Target, a DUF433 domain-containing protein from Planctomycetota: MTAAIIDRGRGPEIAGTRITVFDVLDYVQAGWDDKGIAVVLSLGTDQVRAAREYIENHPAEIQAGFQRIKERIGRGNPPEVQAKLAAARAKLRARLERARQNGGQGNGNAEHPG

Starting design, a 94-residue minibinder: SKKEIKKLILANKILRQALDELEDDDDEYFDGYASVGDGFLEVNIKAYKGDDADEKLKDFVKKLNKNKKIVAEVEKLSDDYFNLLVDVDEDLLQ

Predicted complex (target, then binder):
Amino acid sequence: MTAAIIDRGRGPEIAGTRITVFDVLDYVQAGWDDKGIAVVLSLGTDQVRAAREYIENHPAEIQAGFQRIKERIGRGNPPEVQAKLAAARAKLRARLERARQNGGQGNGNAEHPG
Amino acid sequence: SKKEIKKLILANKILRQALDELEDDDDEYFDGYASVGDGFLEVNIKAYKGDDADEKLKDFVKKLNKNKKIVAEVEKLSDDYFNLLVDVDEDLLQ
């Protein structure tokens, strides 16, 4: 199958998927190779290459769009949201830690010394 | 570290699967971001438009929890913001 980049309103994405070139760019910037990106995103290597070529051929568009996506999903969340996230995480972590102690999850030294 | 990278790979797989469950193609619009914090896999999803995201994410988390090496929960933090917190057995990172 030949990989194509199309835009259905979420910006440039890989045809036949819901994966945008911005999703690929996130991993490229983290230093991952094409095989790793393909595995993580469930893509073929031709699809990863198509996304990379699009990024390389449209650098200003991609940088502007990538910045807007980061701002939109609240990576700099307002203090009220940050406080709610911290409280929710603490509550959830306490529940998970209790479940792990009761179920023997984690690195049980007596069972699996490593 | 290598273990942190493997956790991030898995967190992004979970994010992609969750978004696939949520986006039906209409006016539904979601953004998401995966990260690793304090040893947990985190998946943050913002729903700009979409009905029943709460139910869909609860169903998705039930699917994740069928794997005995995964403990996952979802919490609605605001009208349009969801946090999935996932803990995985180290066997899934090997």
């Amino acid at each position: 199958m030949t990989a194509a980049i199309i835009d259905r309103g979420r910006g440039p994405e890989i045809a036949g998927t819901r994966i945008t070139v911005f999703d690929v760019l996130d991993y490229v910037q983290a230093g991952w190779d094409d095989k790793g990106i393909a595995v993580v995103l469930s893509l073929g290597t031709d699809q990863v290459r198509a996304a990379r070529e699009y990024i390389e051929n449209h650098p200003a568009e991609i940088q502007a769009g990538f910045q807007r996506i980061k701002e939109r999903i609240g990576r700099g969340n307002p203090p009220e949201v940050q406080a709610k996230l911290a409280a929710a995480r603490a509550k959830l972590r306490a529940r998970l830690e209790r479940a792990r102690q009761n179920g023997g999850q984690g690195n049980g030294n007596a069972e699996h010394p490593g | 570290s290598k273990k942190e990278i493997k956790k991030l790979i898995l967190a992004n797989k979970i994010l992609r699967q969750a978004l696939d469950e949520l986006e039906d193609d209409d006016d539904e619009y979601f953004d998401g971001y995966a990260s690793v914090g304090d040893g947990f896999l985190e998946v943050n999803i913002k729903a700009y438009k979409g009905d029943d995201a709460d139910e869909k994410l609860k169903d998705f988390v039930k699917k994740l929890n069928k794997n005995k090496k995964i403990v996952a929960e979802v919490e609605k933090l605001s009208d349009d913001y969801f946090n999935l917190l996932v803990d995985v057995d180290e066997d899934l990172l090997q």

The site has two parts. The binder's first helix lies against target Arg18, Ile19, Tyr27, Trp32 and Val40. Its sheet faces a largely helical stretch from target Arg72 to Arg100, where arginines are interspersed with aliphatic side chains. All structures and binding effects here are predictions from computer-modelled interfaces, not measurements.

## Trial 1

Three binder swaps come together: Ile9→Lys and Arg16→Phe in the first helix, and Tyr29→Glu in a loop. The old residues touch target Val40, Ile19 and Arg10, respectively. Predicted binding is stronger, and the variant becomes the running best.

Lys9 lies against target Val39 and Val40, Phe16 spreads across Arg18, Ile19, Asp23 and Leu41, and Glu29 forms a salt bridge with Arg72. Binder Asn12 also gains a hydrogen bond to the target's Val40 backbone and contact with Leu41. Broader packing and better charge pairing may both contribute, but no swap can be credited alone.

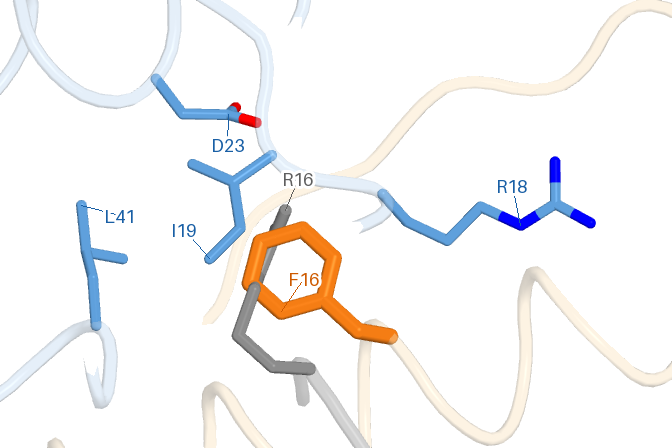
Arg16→Phe beside target Arg18, Ile19, Asp23 and Leu41, with the old side chain gray, the new one orange and target residues blue. The close-ups each come from a single predicted structure, whose polar contacts are dashed; the text goes by what most predictions agree on, which may be fewer bonds.

## Trial 2

Asp31→Glu and Phe40→Val alter the binder's sheet, where Asp31 touches target Ile73 and Phe40 covers Leu92, Arg93 and Leu96. The pair is predicted to be harmless but brings no gain, and is not kept.

Glu31 pairs with target Arg72, while the smaller Val40 meets Arg89 and Arg93 and leaves the leucines. The new salt bridge may offset lost packing.

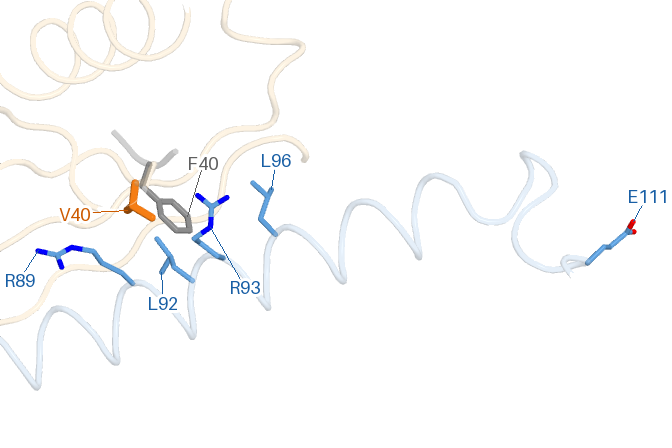
Phe40→Val with target Arg89, Leu92, Arg93 and Leu96.

## Trial 3

The swaps are Asn65→Trp, Glu73→Asp and Val88→Leu. Of these binder residues, only Glu73 steadily meets the target, resting on Leu92 and Arg95 and forming a salt bridge with the latter. The variant scores below the running best and is dropped.

Asp73 retains the salt bridge without the packing, and binder Phe40 loses target Leu96. The shorter acid may cover too little surface, although the other swaps, still away from the target, could affect the fold.

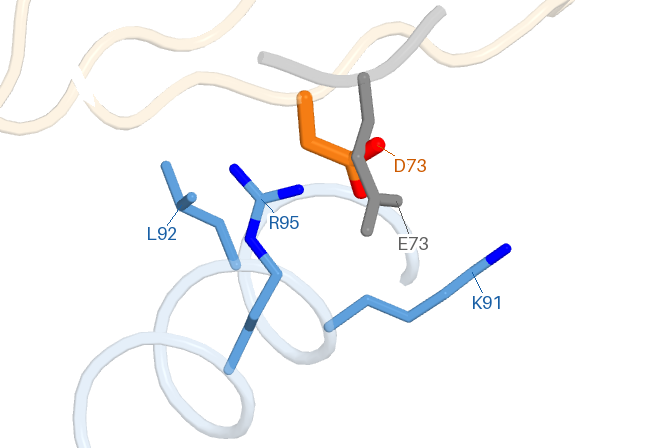
Glu73→Asp with target Lys91, Leu92 and Arg95.

## Trial 4

Lys46→Tyr replaces a residue of the binder's second strand that lies against target Arg72 and Ile73. Predicted binding is much stronger, and Tyr46 joins the running best.

The ring rests on target Ile73. Elsewhere, binder Asp38 gains packing on target Arg93, and binder Tyr81 on target Val81. The swap probably supplies a better hydrophobic partner for the isoleucine while removing a positive charge beside an arginine.

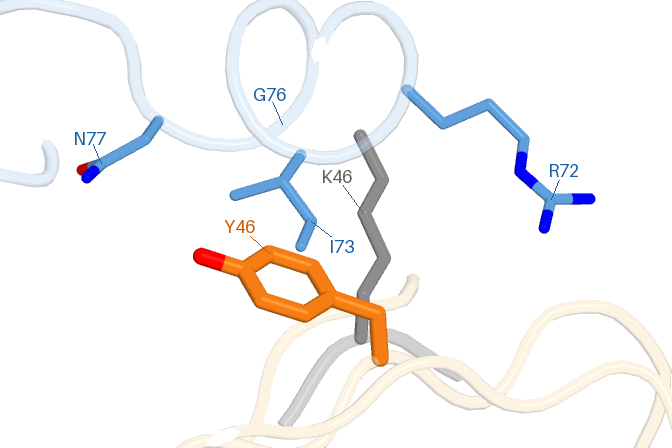
Lys46→Tyr with target Arg72, Ile73, Gly76 and Asn77.

## Trial 5

Ala34→Leu enlarges a residue in the binder's first strand that only grazes target Tyr27. This is expected to hurt considerably, so alanine stays.

Leu34 makes no better contact, while binder Asp31 and Asp38 lose their packing on target Ile73 and Arg93. The extra bulk may shift the strand, though the contacts do not fully explain so large a drop.

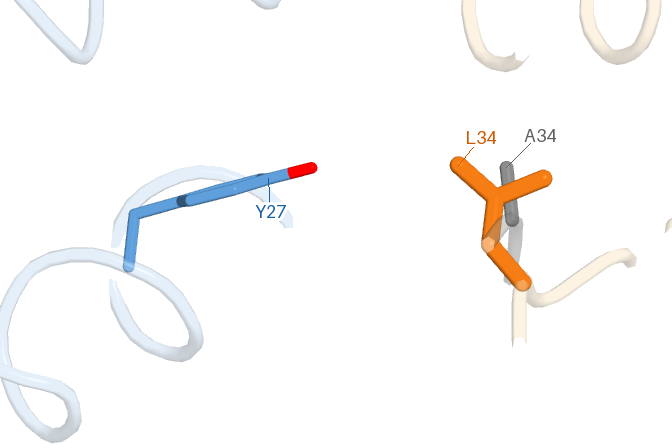
Ala34→Leu near target Tyr27.

## Trial 6

Asn12→Asp changes a binder helix residue that hydrogen-bonds to target Tyr27 and the Val40 backbone and touches Leu41. The variant scores far below the running best and is discarded.

It cannot be placed on the target with confidence, so its contacts are unknown. Aspartate matches asparagine in size but cannot donate a side-chain hydrogen bond. It would likely leave a backbone carbonyl unpaired and put a charge among hydrophobic residues.

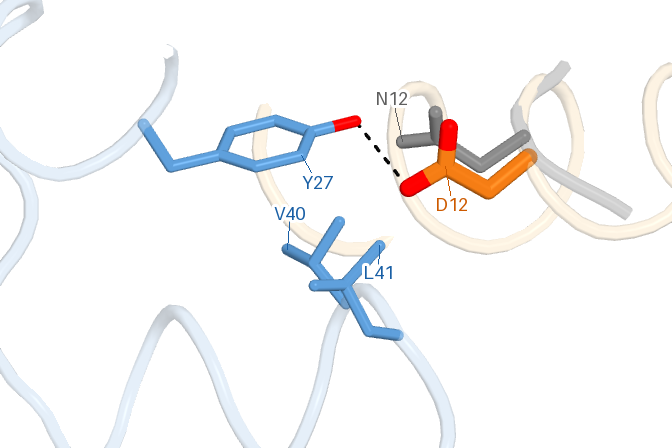
Asn12→Asp with target Tyr27, Val40 and Leu41.

## Trial 7

Gly37→Tyr and Phe40→Leu lie on adjacent binder strands. Gly37 has no lasting target contact, whereas Phe40 covers Leu92, Arg93 and Leu96. Together the swaps are predicted to be helpful, and both enter the running best.

Tyr37 lies against target Arg89. Leu40 holds Leu92 and Arg93 but gives up Leu96, and binder Asp38 loses packing on Arg93. An aromatic ring suits an arginine's long side chain and flat tip, which may outweigh these losses, but neither swap is tested alone.

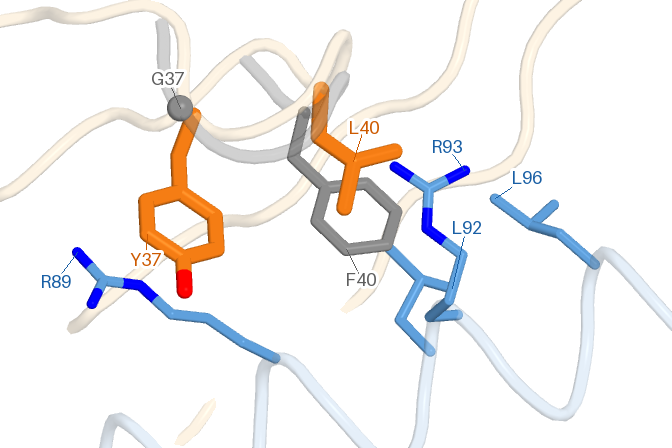
Gly37→Tyr and Phe40→Leu with target Arg89, Leu92, Arg93 and Leu96.

## Trial 8

This trial combines Leu8→Thr, Glu73→Trp and Asn83→Leu. Binder Leu8 sits among target Tyr27, Trp32 and Val40, Glu73 touches Leu92 and pairs with Arg95, and Asn83 meets Leu85. Predicted binding is much weaker, and none is retained.

Thr8 no longer reaches target Trp32. Trp73 covers Lys91, Leu92 and Arg95 but forfeits the salt bridge, and Leu83 only brushes Leu85. Binder Asn12, Phe16 and Asp31 also shed contacts. With losses in both parts of the site, the cause cannot be singled out.

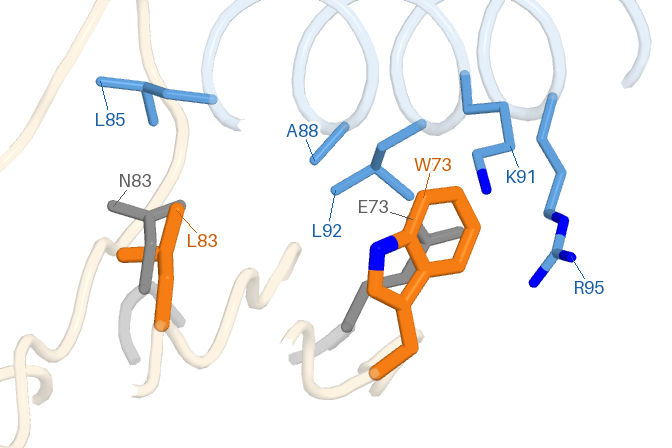
Glu73→Trp and Asn83→Leu with target Leu85, Ala88, Lys91, Leu92 and Arg95.

## Trial 9

Tyr33→Lys and Val71→Asp put charges on the binder's sheet, where Tyr33 touches target Ile73 and Val71 touches Arg95 and Leu96. Predicted binding is essentially unchanged, and the running best stands.

Lys33 finds no stable partner, Asp71 forms a salt bridge with target Arg95, and binder Leu85 loses target Ala88. Either the lost packing matters little or the salt bridge compensates.

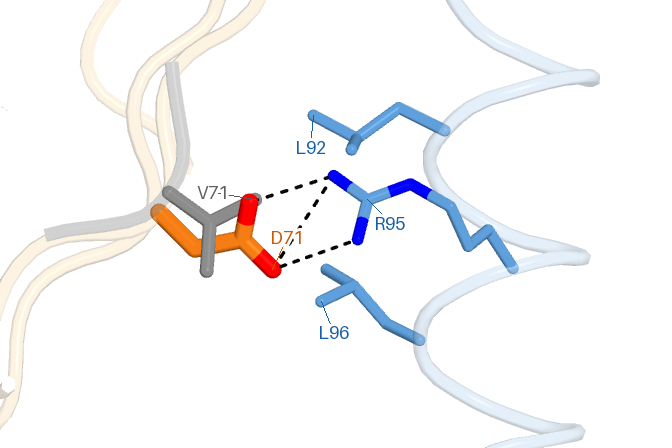
Val71→Asp with target Leu92, Arg95 and Leu96.

## Trial 10

Val71→Asp returns, now with Leu19→Glu. Binder Val71 rests on target Arg95 and Leu96, while Leu19 only skims Arg18. The variant scores level with the running best and is set aside.

Asp71 again pairs with target Arg95, but Glu19 merely grazes Arg10 and Arg18, and binder Phe16 loses Arg18 and Asp23. Placing more acid near arginines appears not to guarantee a gain.

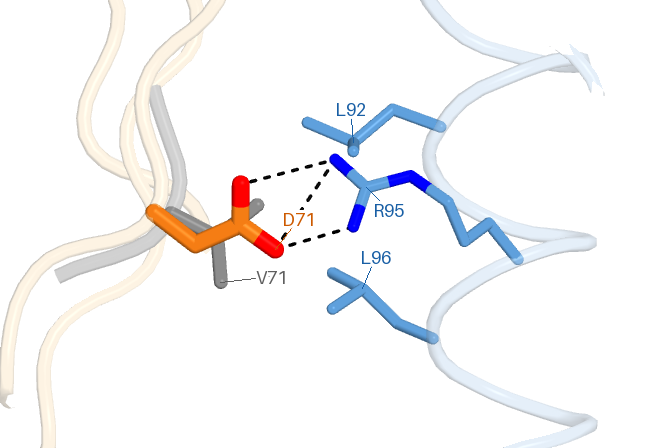
Val71→Asp, from the variant carrying Leu19→Glu, with target Leu92, Arg95 and Leu96.

## Trial 11

Tyr81→Phe removes the hydroxyl from a binder ring that touches target Val81. The swap is predicted to be harmless, with no advantage, and tyrosine remains.

Phe81 makes the same contact, suggesting that the hydroxyl adds little.

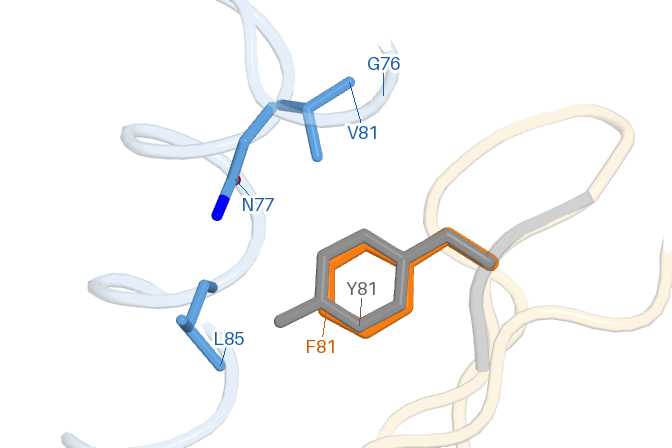
Tyr81→Phe with target Gly76, Asn77, Val81 and Leu85.

## Trial 12

The binder receives Leu8→Gly, Glu29→Tyr and Leu77→Glu. Leu8 contacts target Tyr27, Trp32 and Val40, Glu29 pairs with Arg72, and Leu77 lies on Val81, Lys84 and Leu85. The combination is expected to hurt badly and is not carried forward.

No reliable bound arrangement emerges. Each swap has a plausible cost: glycine removes packing and destabilizes helices, tyrosine cannot form the salt bridge, and glutamate brings charge to a mostly hydrophobic patch.

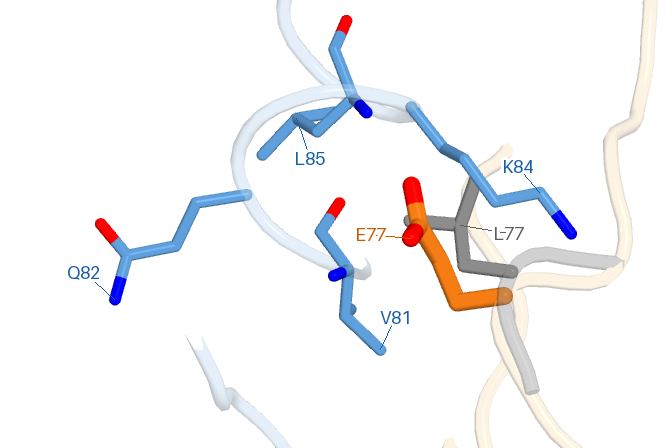
Leu77→Glu with target Val81, Gln82, Lys84 and Leu85, the variant overlaid on the earlier design's pose.

## Trial 13

Asp54→Glu lengthens an acid in the binder's second helix that has no regular contact with the target. Predicted binding stays about the same, as does the running best.

Glu54 is also clear of the interface, as expected for a conservative swap away from the site.

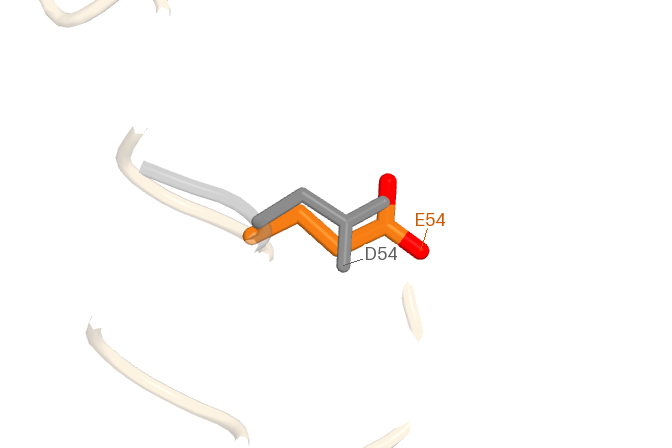
Asp54→Glu, with no target residue near enough to be drawn.

## Trial 14

Phe16→Val and Tyr46→Trp resize two binder aromatics. Phe16 spans target Arg18, Ile19, Asp23 and Leu41, and Tyr46 rests on Ile73. The pair is predicted to be harmful and is left out.

Val16 reaches only target Arg18, while Trp46 keeps Ile73. Lost coverage at position 16 is the more visible explanation, though a poorer fit of tryptophan cannot be excluded.

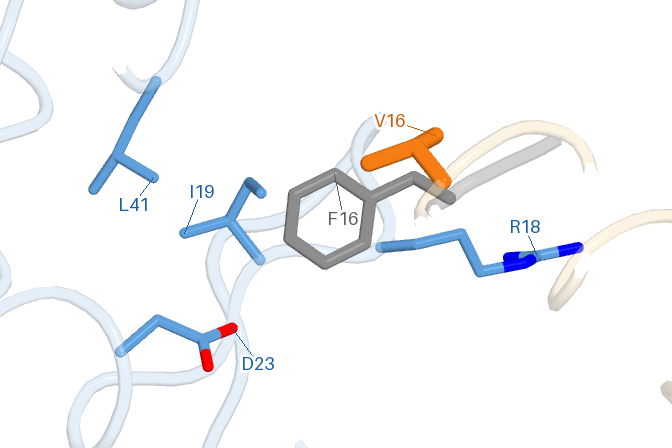
Phe16→Val with target Arg18, Ile19, Asp23 and Leu41.

## Trial 15

Phe30→Tyr and Asp87→Leu alter the binder's first and fourth strands. Phe30 makes no consistent target contact, and Asp87 touches Leu96. The variant scores below the running best, which is retained.

Tyr30 gains a backbone hydrogen bond with target Arg10, and Leu87 still meets Leu96. However, binder Asp31 loses both its salt bridge to target Arg72 and its contact with Ile73, and Glu73 loses Leu92. These indirect losses may outweigh the new bond.

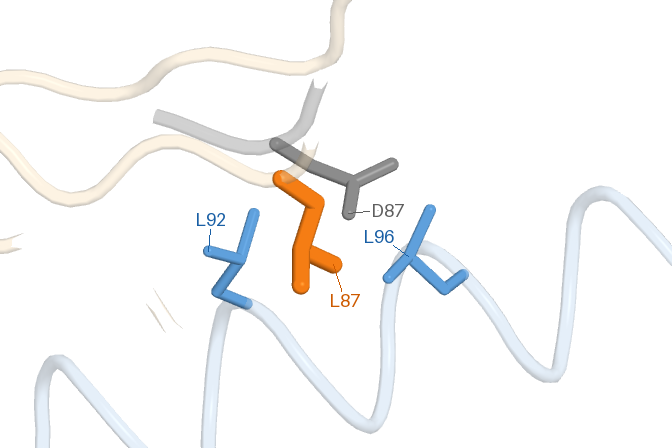
Asp87→Leu with target Leu92 and Leu96.

## Trial 16

Tyr33→Lys now appears alone, replacing a binder ring that touches target Ile73. It is expected neither to help nor to hurt, and is not adopted.

Lys33 only grazes target Asp26. Binder Tyr48 gains a hydrogen bond to target Arg72, and Phe16 loses Asp23. Tyr33 seems dispensable, perhaps because binder Tyr46 also covers the isoleucine.

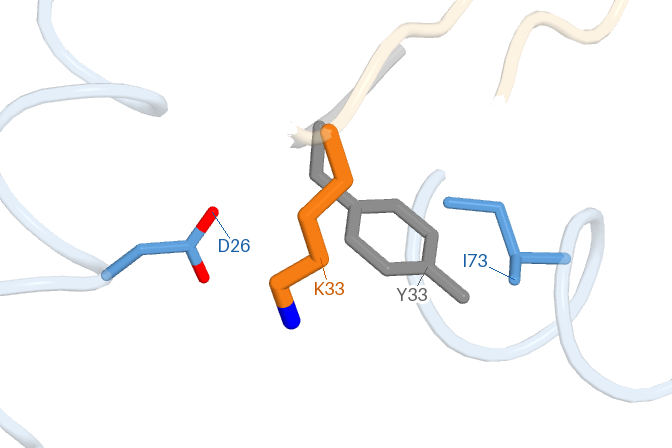
Tyr33→Lys with target Asp26 and Ile73.

## Trial 17

Lys9→Arg exchanges basic residues where the binder's helix meets target Val39 and Val40. The two designs score about equally, so lysine stays.

Arg9 preserves both contacts and adds a hydrogen bond to target Ser42. The shared aliphatic stem probably does the packing, and the new bond may gain little over one to water.

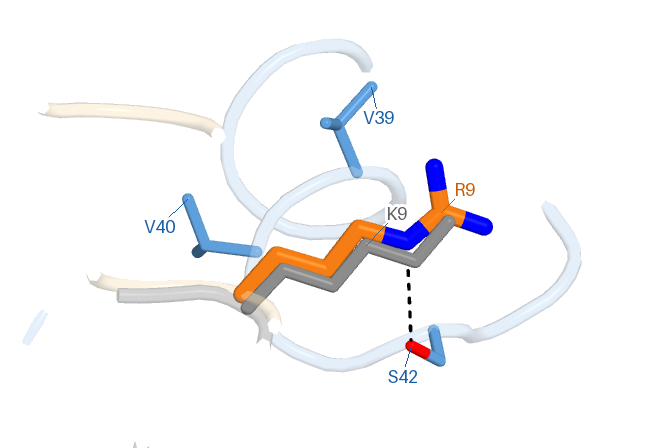
Lys9→Arg with target Val39, Val40 and Ser42.

## Trial 18

Leu8→Ser places a small polar residue where the binder meets target Tyr27, Trp32 and Val40. Predicted binding is far weaker, and leucine is kept.

Ser8 touches only target Val40. Binder Ile5 picks up Trp32, but Phe16 and Asp31 lose contacts. This isolated swap suggests that the patch needs hydrophobic bulk, consistent with the large drops in the variants containing Thr8 and Gly8.

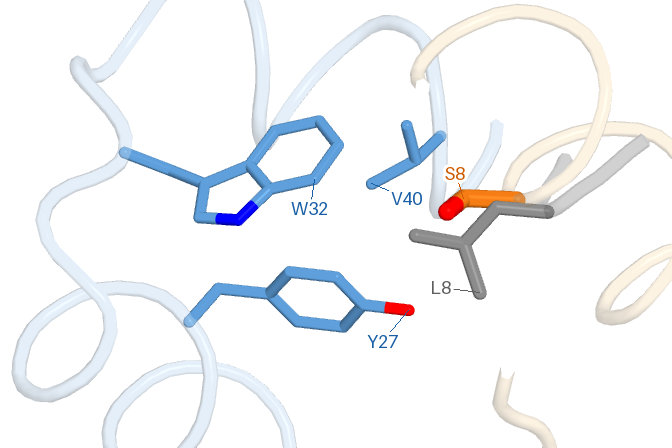
Leu8→Ser with target Tyr27, Trp32 and Val40.

## Final design and target preferences

The overall best comes from trial 7 and carries Ile9→Lys, Arg16→Phe, Tyr29→Glu, Gly37→Tyr, Phe40→Leu and Lys46→Tyr. It scores far above the start, and its interface is predicted with confidence.

Final sequence: SKKEIKKLKLANKILFQALDELEDDDDEEFDGYASVYDGLLEVNIYAYKGDDADEKLKDFVKKLNKNKKIVAEVEKLSDDYFNLLVDVDEDLLQ

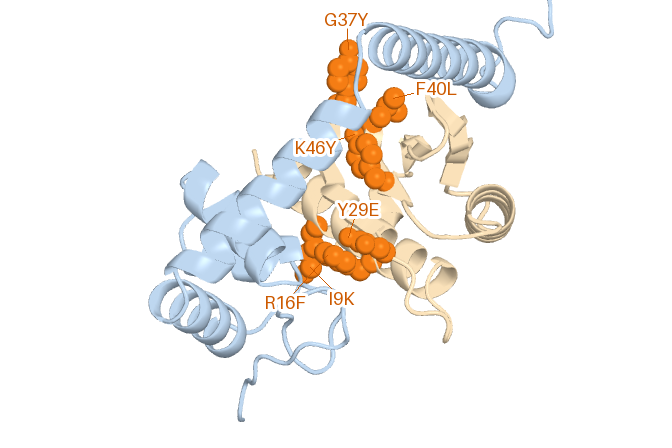
The final complex, with the target pale blue, the binder pale orange and side chains that differ from the start as orange spheres.

Single swaps give the clearest guidance. The predictions favor leucine at binder position 8 against target Tyr27, Trp32 and Val40, asparagine at 12 for hydrogen bonds to Tyr27 and the Val40 backbone, and tyrosine over lysine at 46 against Ile73. Position 34 does much better with alanine than with leucine.

Combined swaps more tentatively favor phenylalanine at binder position 16 over target Ile19 and Leu41, tyrosine at 37 on Arg89, and leucine at 40 and 77 against the helix bearing Leu92 and Leu85. The best model also pairs binder acids with target arginines: Asp20 and Glu23 with Arg18, Glu29 and Asp31 with Arg72, Asp38 with Arg93, Glu42 with Arg89, and Glu73 with Arg95. Binder positions 9, 33, 54, 71 and 81 appear more tolerant.

The predictions argue against a small polar residue at binder position 8, an acid at 12, added bulk at 34, and new contacts that come at the expense of established ones.